Scientist: A tryptophan sits in a loop at the heart of this site on a Bacteroidota ATPase, and a 77-residue minibinder is modelled against it.

The target sequence is: MGKVIRKQIDVDLSSEQAFNAFISELALWWPKAYTWSKDKLVEISIHPIPGGHCTEKGPNDFRCDWGTVSAVKHGEYITVMWQISPFRVPEPDPDKASEVTIGFRTITDGQTRIELRHDHFENHGEGYEKYSDAMDGEQGWDYLLACFAKHARSGSGITAEVKS

The starting binder is: MVTKYFYDFDGNELLKIEVELKEGERLKFYNDEAYEKLLKIQKETGDNAYQVLAYDEDGNLIFKYPYTVQTDDDFFI

This is the structural model for those sequences.
Amino acid sequence: MGKVIRKQIDVDLSSEQAFNAFISELALWWPKAYTWSKDKLVEISIHPIPGGHCTEKGPNDFRCDWGTVSAVKHGEYITVMWQISPFRVPEPDPDKASEVTIGFRTITDGQTRIELRHDHFENHGEGYEKYSDAMDGEQGWDYLLACFAKHARSGSGITAEVKS
Amino acid sequence: MVTKYFYDFDGNELLKIEVELKEGERLKFYNDEAYEKLLKIQKETGDNAYQVLAYDEDGNLIFKYPYTVQTDDDFFI
Repeated sequence: MGKVIRKQIDVDLSSEQAFNAFISELALWWPKAYTWSKDKLVEISIHPIPGGHCTEKGPNDFRCDWGTVSAVKHGEYITVMWQISPFRVPEPDPDKASEVTIGFRTITDGQTRIELRHDHFENHGEGYEKYSDAMDGEQGWDYLLACFAKHARSGSGITAEVKS
Repeated sequence: MVTKYFYDFDGNELLKIEVELKEGERLKFYNDEAYEKLLKIQKETGDNAYQVLAYDEDGNLIFKYPYTVQTDDDFFI
């Protein structure tokens, strides 16, 4: 009944490398403007085991769990209960969570297709349609995946030359 | 009775709201009064997210969570 968001990008990383960059390096690519703490963000992380928390830490001992890992196969996929309500406030009731699945499919050696699905927005209740429209728009997953793609390319460094 | 204190991320107290809970009722993190008041503050400062500390009648901290006011589709976490 509700919208299913589907996005994909291709990156020049193996599936294992792409998984690690996406999940373990979340704090390096997730834009700070897309956090409660903004420029004062201390940490944003996903603990990649079933039941593991998705967490933001900020100043003054601020901590918020914004999701829970429901399924994971390292290097292949991760499924997260998305526990942020349409009012952008945490909602710990798992029955009110939407679901994000990120798959890492090898295209060829050293190249991975990342497939993102965000579903079950209706679980959030009132405001879910506008929420799903926002996440499907240019400022939502499109922007976030573009941030990741940029991070994934950062391994091609700019060689600094010493002035002679 | 639950007392909620709303802070910016610099630690400044911005708002105090008291919420009555009936027996068995869960505390809702969203609050219309807080939203309206913080929306005015957001228009002045540009900040749309805050820290909330919620205390029971005995002064025990029972919840610590973020609160957001959103005027457009500019924030989604």

How do they meet?

Colleague: Every structure and outcome here is a computed prediction, with nothing measured. The tryptophan is target W36. Binder F9, A49, P66 and I77 rest against it, and binder T68 hydrogen bonds to it.

Scientist: The first mutant has Y30H and K64Q. Binder Y30 lies against target F87, and K64 hydrogen bonds to the backbone of target N60. What is the predicted verdict?

Colleague: Beneficial, so this becomes the current lead. H30 keeps the F87 contact, while Q64 bonds to the backbone of target D61. Glutamine may suit that backbone better, but either mutation could be responsible.

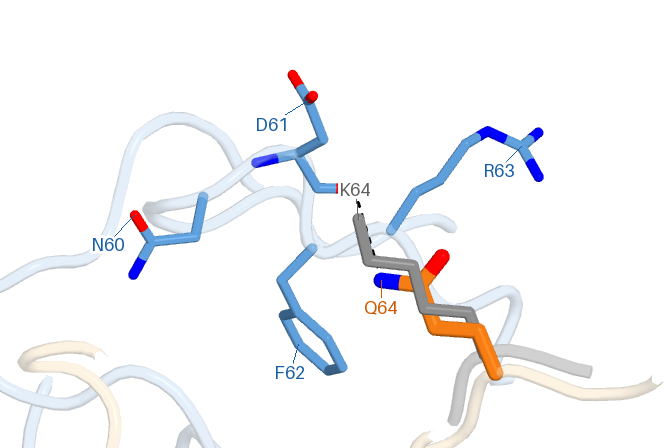
K64Q beside target N60 to R63, with the old side chain gray, the new one orange and target residues blue. These views use one predicted model apiece and draw its polar contacts as dashes; the text counts only contacts that most of the models share.

Scientist: Q64I replaces that glutamine on binder strand 4, the partner of target D61. Should it be considered a downgrade?

Colleague: Yes, a predicted downgrade. I64 only grazes target R63. Its side chain cannot hydrogen bond, which probably matters beside an exposed backbone.

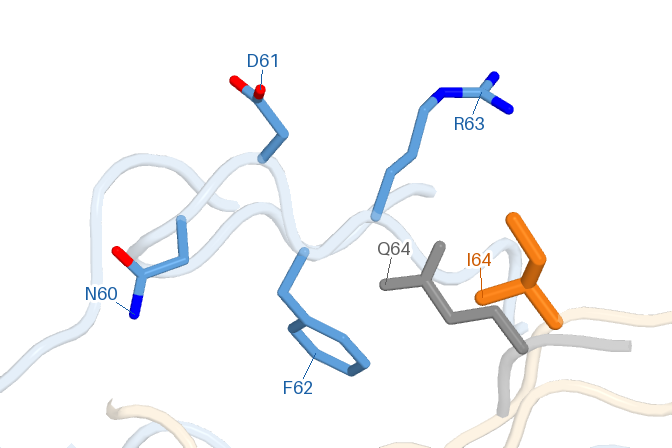
Q64I beside target N60 to R63.

Scientist: Next are P66L, Q70Y and F76R. Binder P66 nestles among target W36, F62, C64 and P90, Q70 touches target R88, and F76 meets target Y34, M135, Q139 and G140. Would dropping this mutant mean missing a better binder?

Colleague: No, drop it; predicted binding declines sharply. No reliable bound arrangement emerges. Leucine may fit the proline's niche poorly, or arginine may spoil the aromatic packing, but the effects cannot be separated.

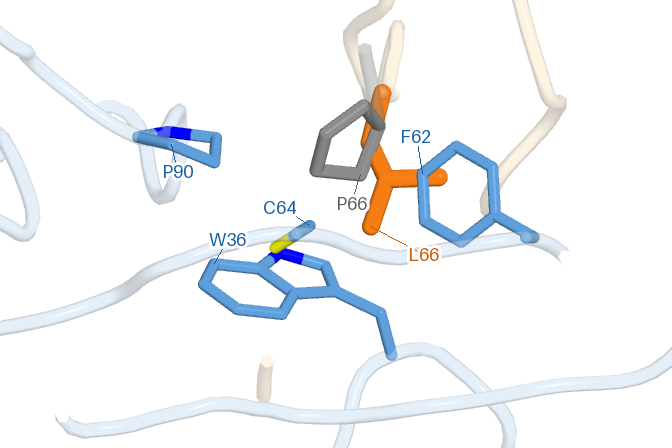
P66L among target W36, F62, C64 and P90.

Scientist: Take F9I, H30L, A49Y and I77F. Binder F9 covers target W36, S37, P59 and F62. H30 touches target F87, A49 target W36, and I77 target W30, Y34 and W36. Is this mutant worse at binding than the current lead?

Colleague: Yes, it is predicted to be far worse. Its placement is too uncertain to read contacts from. A tyrosine crowding W36 is one possible cause among several.

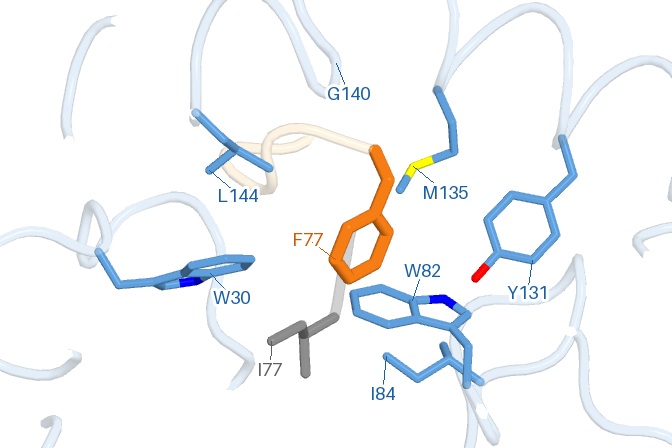
I77F, overlaid on the earlier design's pose, near target W30, W82, I84 and M135.

Scientist: Binder Y67 leans on target V89, and I77 ends the chain against the target's aromatic rings. Do Y67L and I77H together make the binder less effective?

Colleague: Yes, less effective in the prediction, with no dependable pose. Histidine may be too polar for those rings, though Y67L could contribute.

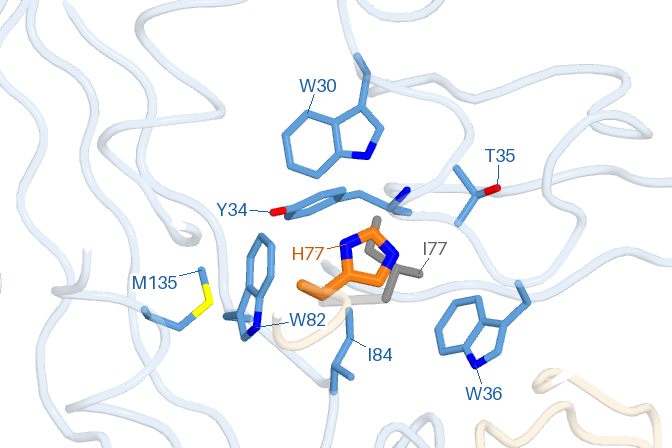
I77H near target W30, Y34, W36 and W82.

Scientist: Binder Y5, on strand 1, has no lasting target contact, while A49, on strand 3, touches target W36. Does Y5K with A49T weaken or strengthen the association?

Colleague: It strengthens the modelled association, and both carry forward. K5 makes no steady contact either. T49 still touches W36 and adds a hydrogen bond to its backbone, and binder Q64 gains one to the backbone of target R63. Threonine's small size and hydroxyl plausibly help, although it is not tested alone.

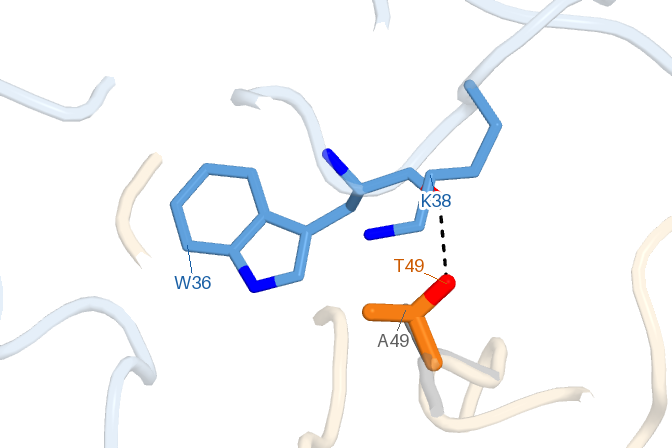
A49T beside target W36 and K38.

Scientist: Binder Q64 now rests on target F62 as well as bonding to target R63. Verdict on Q64K?

Colleague: Detrimental, as computed. K64 merely brushes target N60 and D61. This single mutation suggests that a neutral amide, able to donate and accept hydrogen bonds, fits here better than a longer, charged side chain.

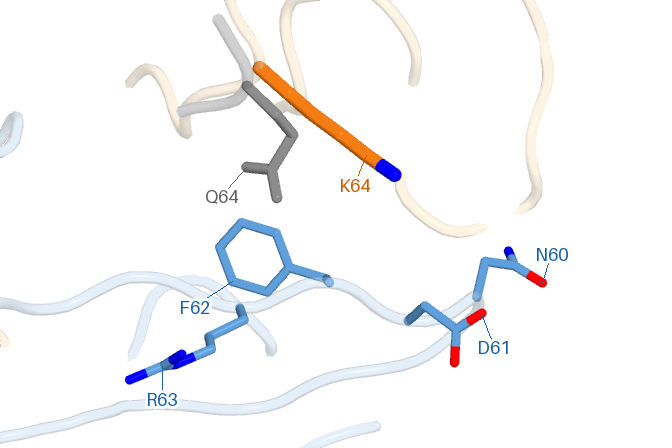
Q64K beside target N60 to R63.

Scientist: H30Y, T49A and Q64K restore starting residues where the binder touches target F87, W36, and F62 and R63, respectively. Is that a downgrade from the current lead?

Colleague: Yes, a large predicted downgrade, and the binder has no well-defined position. Losing the hydrogen bonds of both T49 and Q64 may be the reason, while the part played by H30Y is unknown.

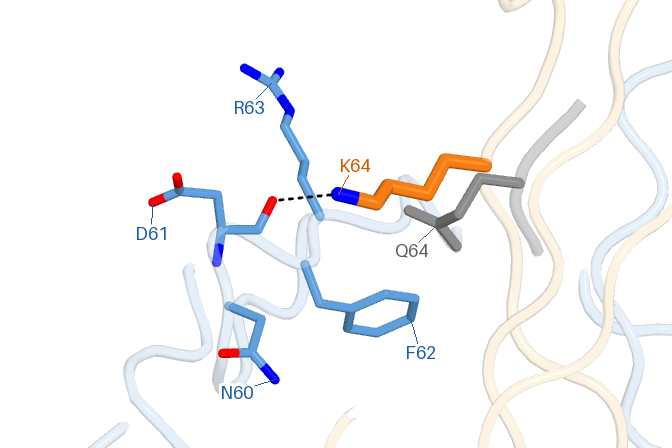
Q64K in this combination, with target N60, D61, F62 and R63.

Scientist: Another mutant pairs Q64K with P66I, changing the glutamine at target R63 and the proline among target W36, F62, C64 and P90. If I leave it out, do I miss a better binder?

Colleague: No, binding is expected to fall steeply, and no trustworthy complex forms in the model. Q64K alone costs less, so P66I seems to add damage, perhaps because a branched side chain cannot fit where the compact ring does.

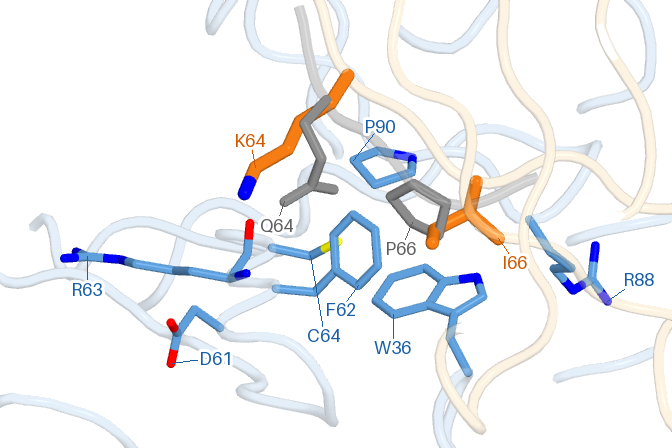
P66I and Q64K with target W36, F62, R63, C64 and P90.

Scientist: Now K28N, F29S, F63G and Q70I. Binder K28 and F63 have no steady partners, F29 lies on target V89 and P90, and Q70 on target R88. Does this mutant bind worse than the current lead?

Colleague: No, it is predicted to bind better, and all four are kept. N28 hydrogen bonds to the backbone of target P90, and I70 lies against target F87 and R88. S29 and G63 make no lasting contact, while binder Q51 gains a bond to the backbone of target N60. Together, the gains apparently outweigh the lost F29 packing.

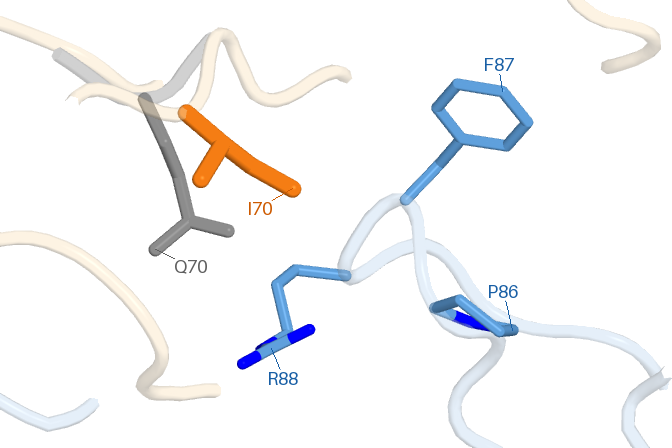
Q70I beside target P86, F87 and R88.

Scientist: Binder F9 still covers target W36, S37, P59 and F62. I77 now touches target W30, Y34, W36, W82 and I84, and its backbone bonds to that of target T35. Do F9D and I77L render the binder less effective?

Colleague: Yes, much less effective by prediction, with no clear docking position. Putting a charge against a largely nonpolar patch is a likely cost, though the leucine may matter too.

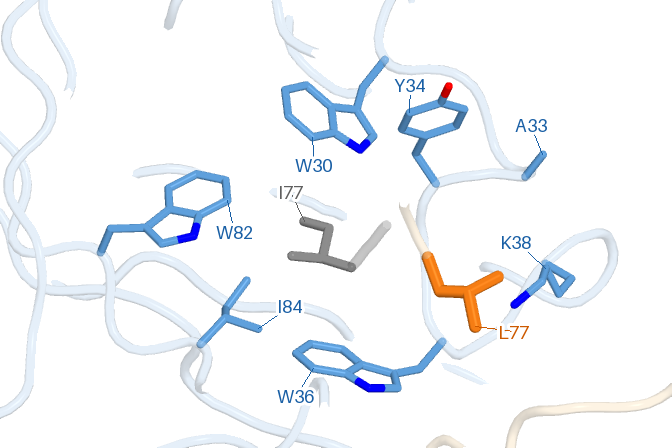
I77L near target W30, Y34, W36, W82 and I84.

Scientist: Binder Y67, on strand 4, now only skims target W36 and V89. Does Y67Q weaken or strengthen the association?

Colleague: It strengthens it in the model, giving a new current lead. Q67 just grazes V89, so the contacts do not explain the gain.

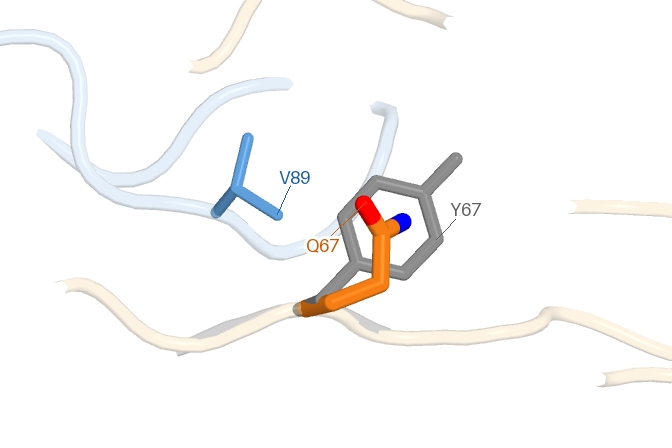
Y67Q beside target V89.

Scientist: Consider F9W, G11Q, N48M and I77M. Binder F9 occupies its usual patch, G11 brushes target N60, N48 hydrogen bonds to target K38, and I77 has shifted to target R88. Verdict?

Colleague: Neutral, as predicted, so the current lead stays. W9 keeps the patch, reaches target K40 and bonds to the backbone of target W36. Q11 rests on N60, and M77 on target Y34, T35 and W36, but M48 loses the K38 bond. Gains and losses may cancel.

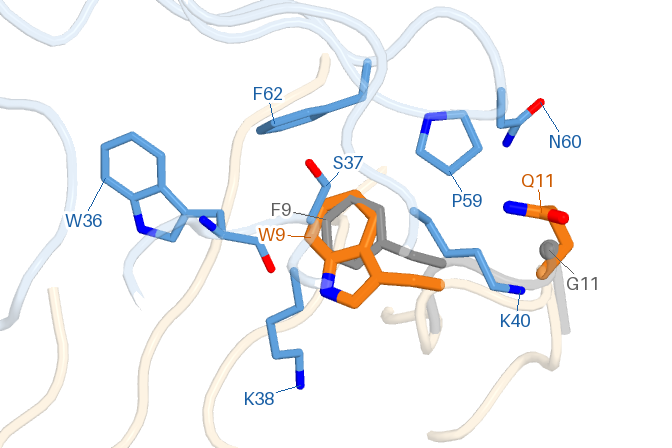
F9W and G11Q with target W36, K40, P59, N60 and F62.

Scientist: P66I with I77M changes the binder proline beside target W36 and F62, and the isoleucine on target R88. Should we count it as a downgrade?

Colleague: Yes, a severe one in the prediction, leaving the pose unresolved. Methionine is tolerated in the previous combination, so suspicion falls mainly on replacing the proline.

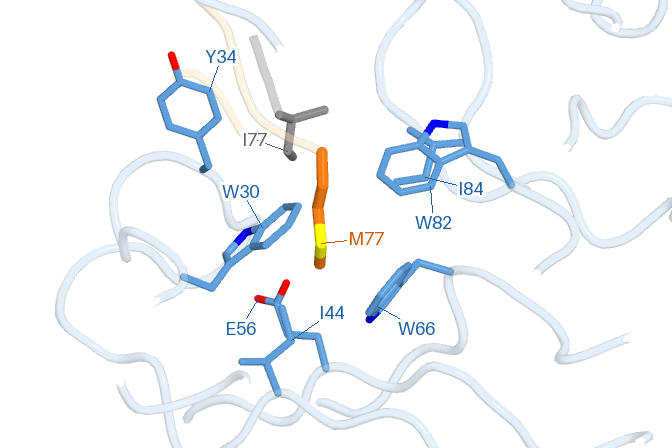
I77M near target W30, Y34, W82 and I84.

Scientist: Next come R26S, L61Y and F75Y, all in binder loops. R26 forms a salt bridge with target E91, L61 has no steady partner, and F75 touches target A134 and makes a backbone hydrogen bond to target R88. Would dropping this mutant mean missing a better binder?

Colleague: Yes, keep it; it is predicted to bind better and becomes the current lead. S26 grazes target P92, Y61 has no steady contact, and Y75 rests on target Q139. Binder Y65 now meets target V89, and Q64 moves its bond from the backbone of target R63 to D61. The benefit may come from this wider resettling, with no one mutation isolated.

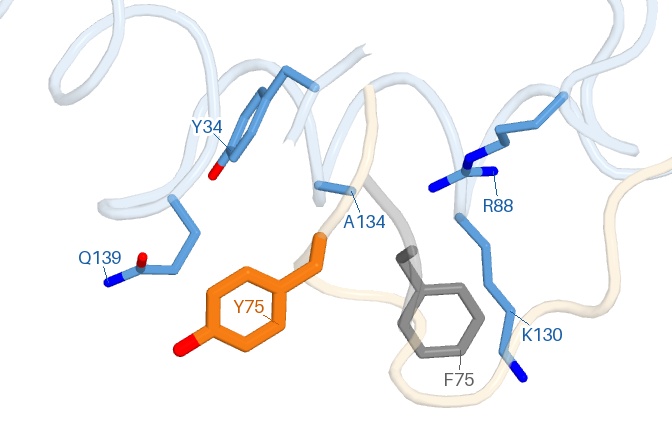
F75Y near target Y34, R88, A134 and Q139.

Scientist: With binder S26 brushing target P92 and N48 bonded to target K38, is the S26R and N48Q mutant worse at binding?

Colleague: Yes, worse as modelled. R26 regains the salt bridge with target E91 and lies against P92, but Q48 holds no steady contact, and binder Y65 and Y75 lose their packing. The salt bridge apparently cannot make up for those losses.

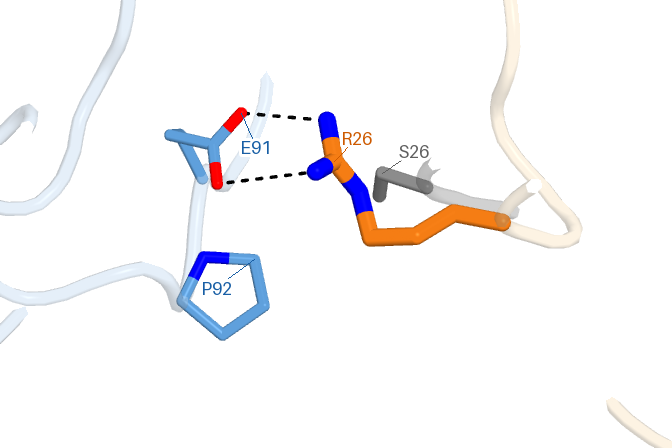
S26R beside target E91 and P92.

Scientist: Binder P66 remains in its niche, and F76 now lies against target Y34, T35, W36 and R88, with a backbone hydrogen bond to R88. Do P66L and F76Y make the binder less effective?

Colleague: Yes, predicted binding is far poorer, without a credible pose. That matches the other proline replacements, although the added hydroxyl at binder position 76 cannot be cleared of blame.

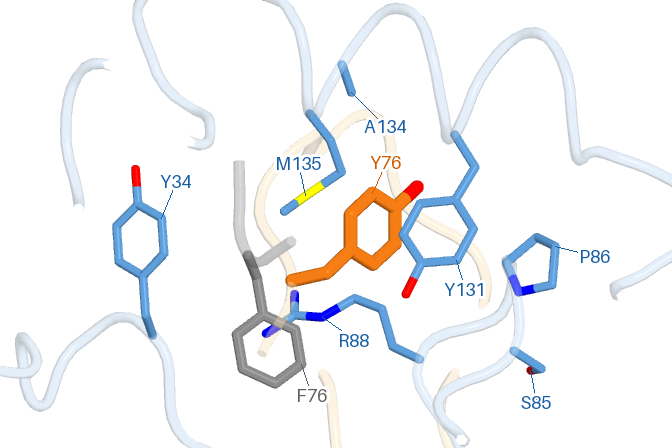
F76Y near target Y34, R88, Y131 and M135.

Scientist: F9R replaces the binder ring covering target W36, S37, P59 and F62. Does it weaken or strengthen the association?

Colleague: It greatly weakens the computed association, and the binder cannot be placed with confidence. A flexible, charged side chain is probably a poor substitute for an aromatic face against those target rings.

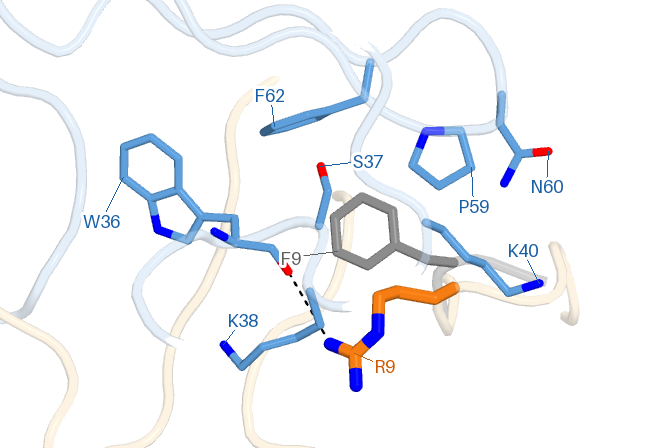
F9R with target W36, S37, P59 and F62.

Scientist: Which design is best overall?

Colleague: The current lead, with Y5K, R26S, K28N, F29S, Y30H, A49T, L61Y, F63G, K64Q, Y67Q, Q70I and F75Y. It is predicted to bind far better than the start, with a confidently modelled interface.

Its sequence is: MVTKKFYDFDGNELLKIEVELKEGESLNSHNDEAYEKLLKIQKETGDNTYQVLAYDEDGNYIGQYPQTVITDDDYFI

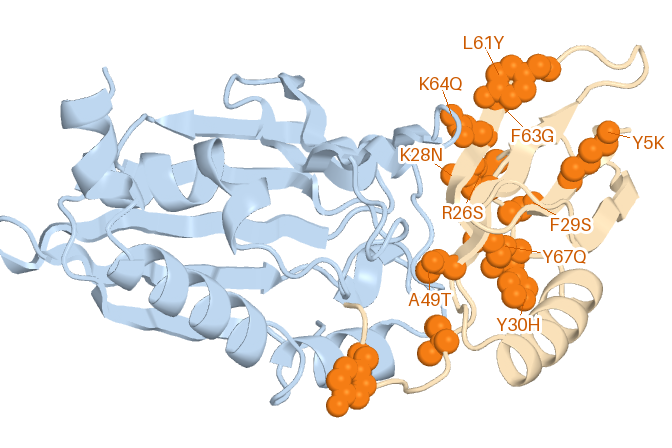
The final complex, with the target pale blue, the binder pale orange and side chains that differ from the start as orange spheres.

Scientist: So what does this target want from a binder?

Colleague: The predictions favor close packing around target W36 and F62, from an aromatic residue at binder position 9 and a proline at 66. Around that core, they favor neutral polar side chains that bond to the target's backbone: binder N28 to P90, T49 to W36, Q51 to N60, Q64 to D61 and T68 to R88.

At the edges, binder H30 and I70 cover target F87, while the nonpolar F76 and I77 meet target Y34, though that tail shifts between models. Binder D10, N48 and D73 pair with target K40, K38 and K130, respectively, but none is tested alone.

The predictions argue most directly against arginine at binder position 9 and lysine or isoleucine at 64. From combined mutations only, they also disfavor aspartate or isoleucine at 9 and, consistently, leucine or isoleucine in place of P66.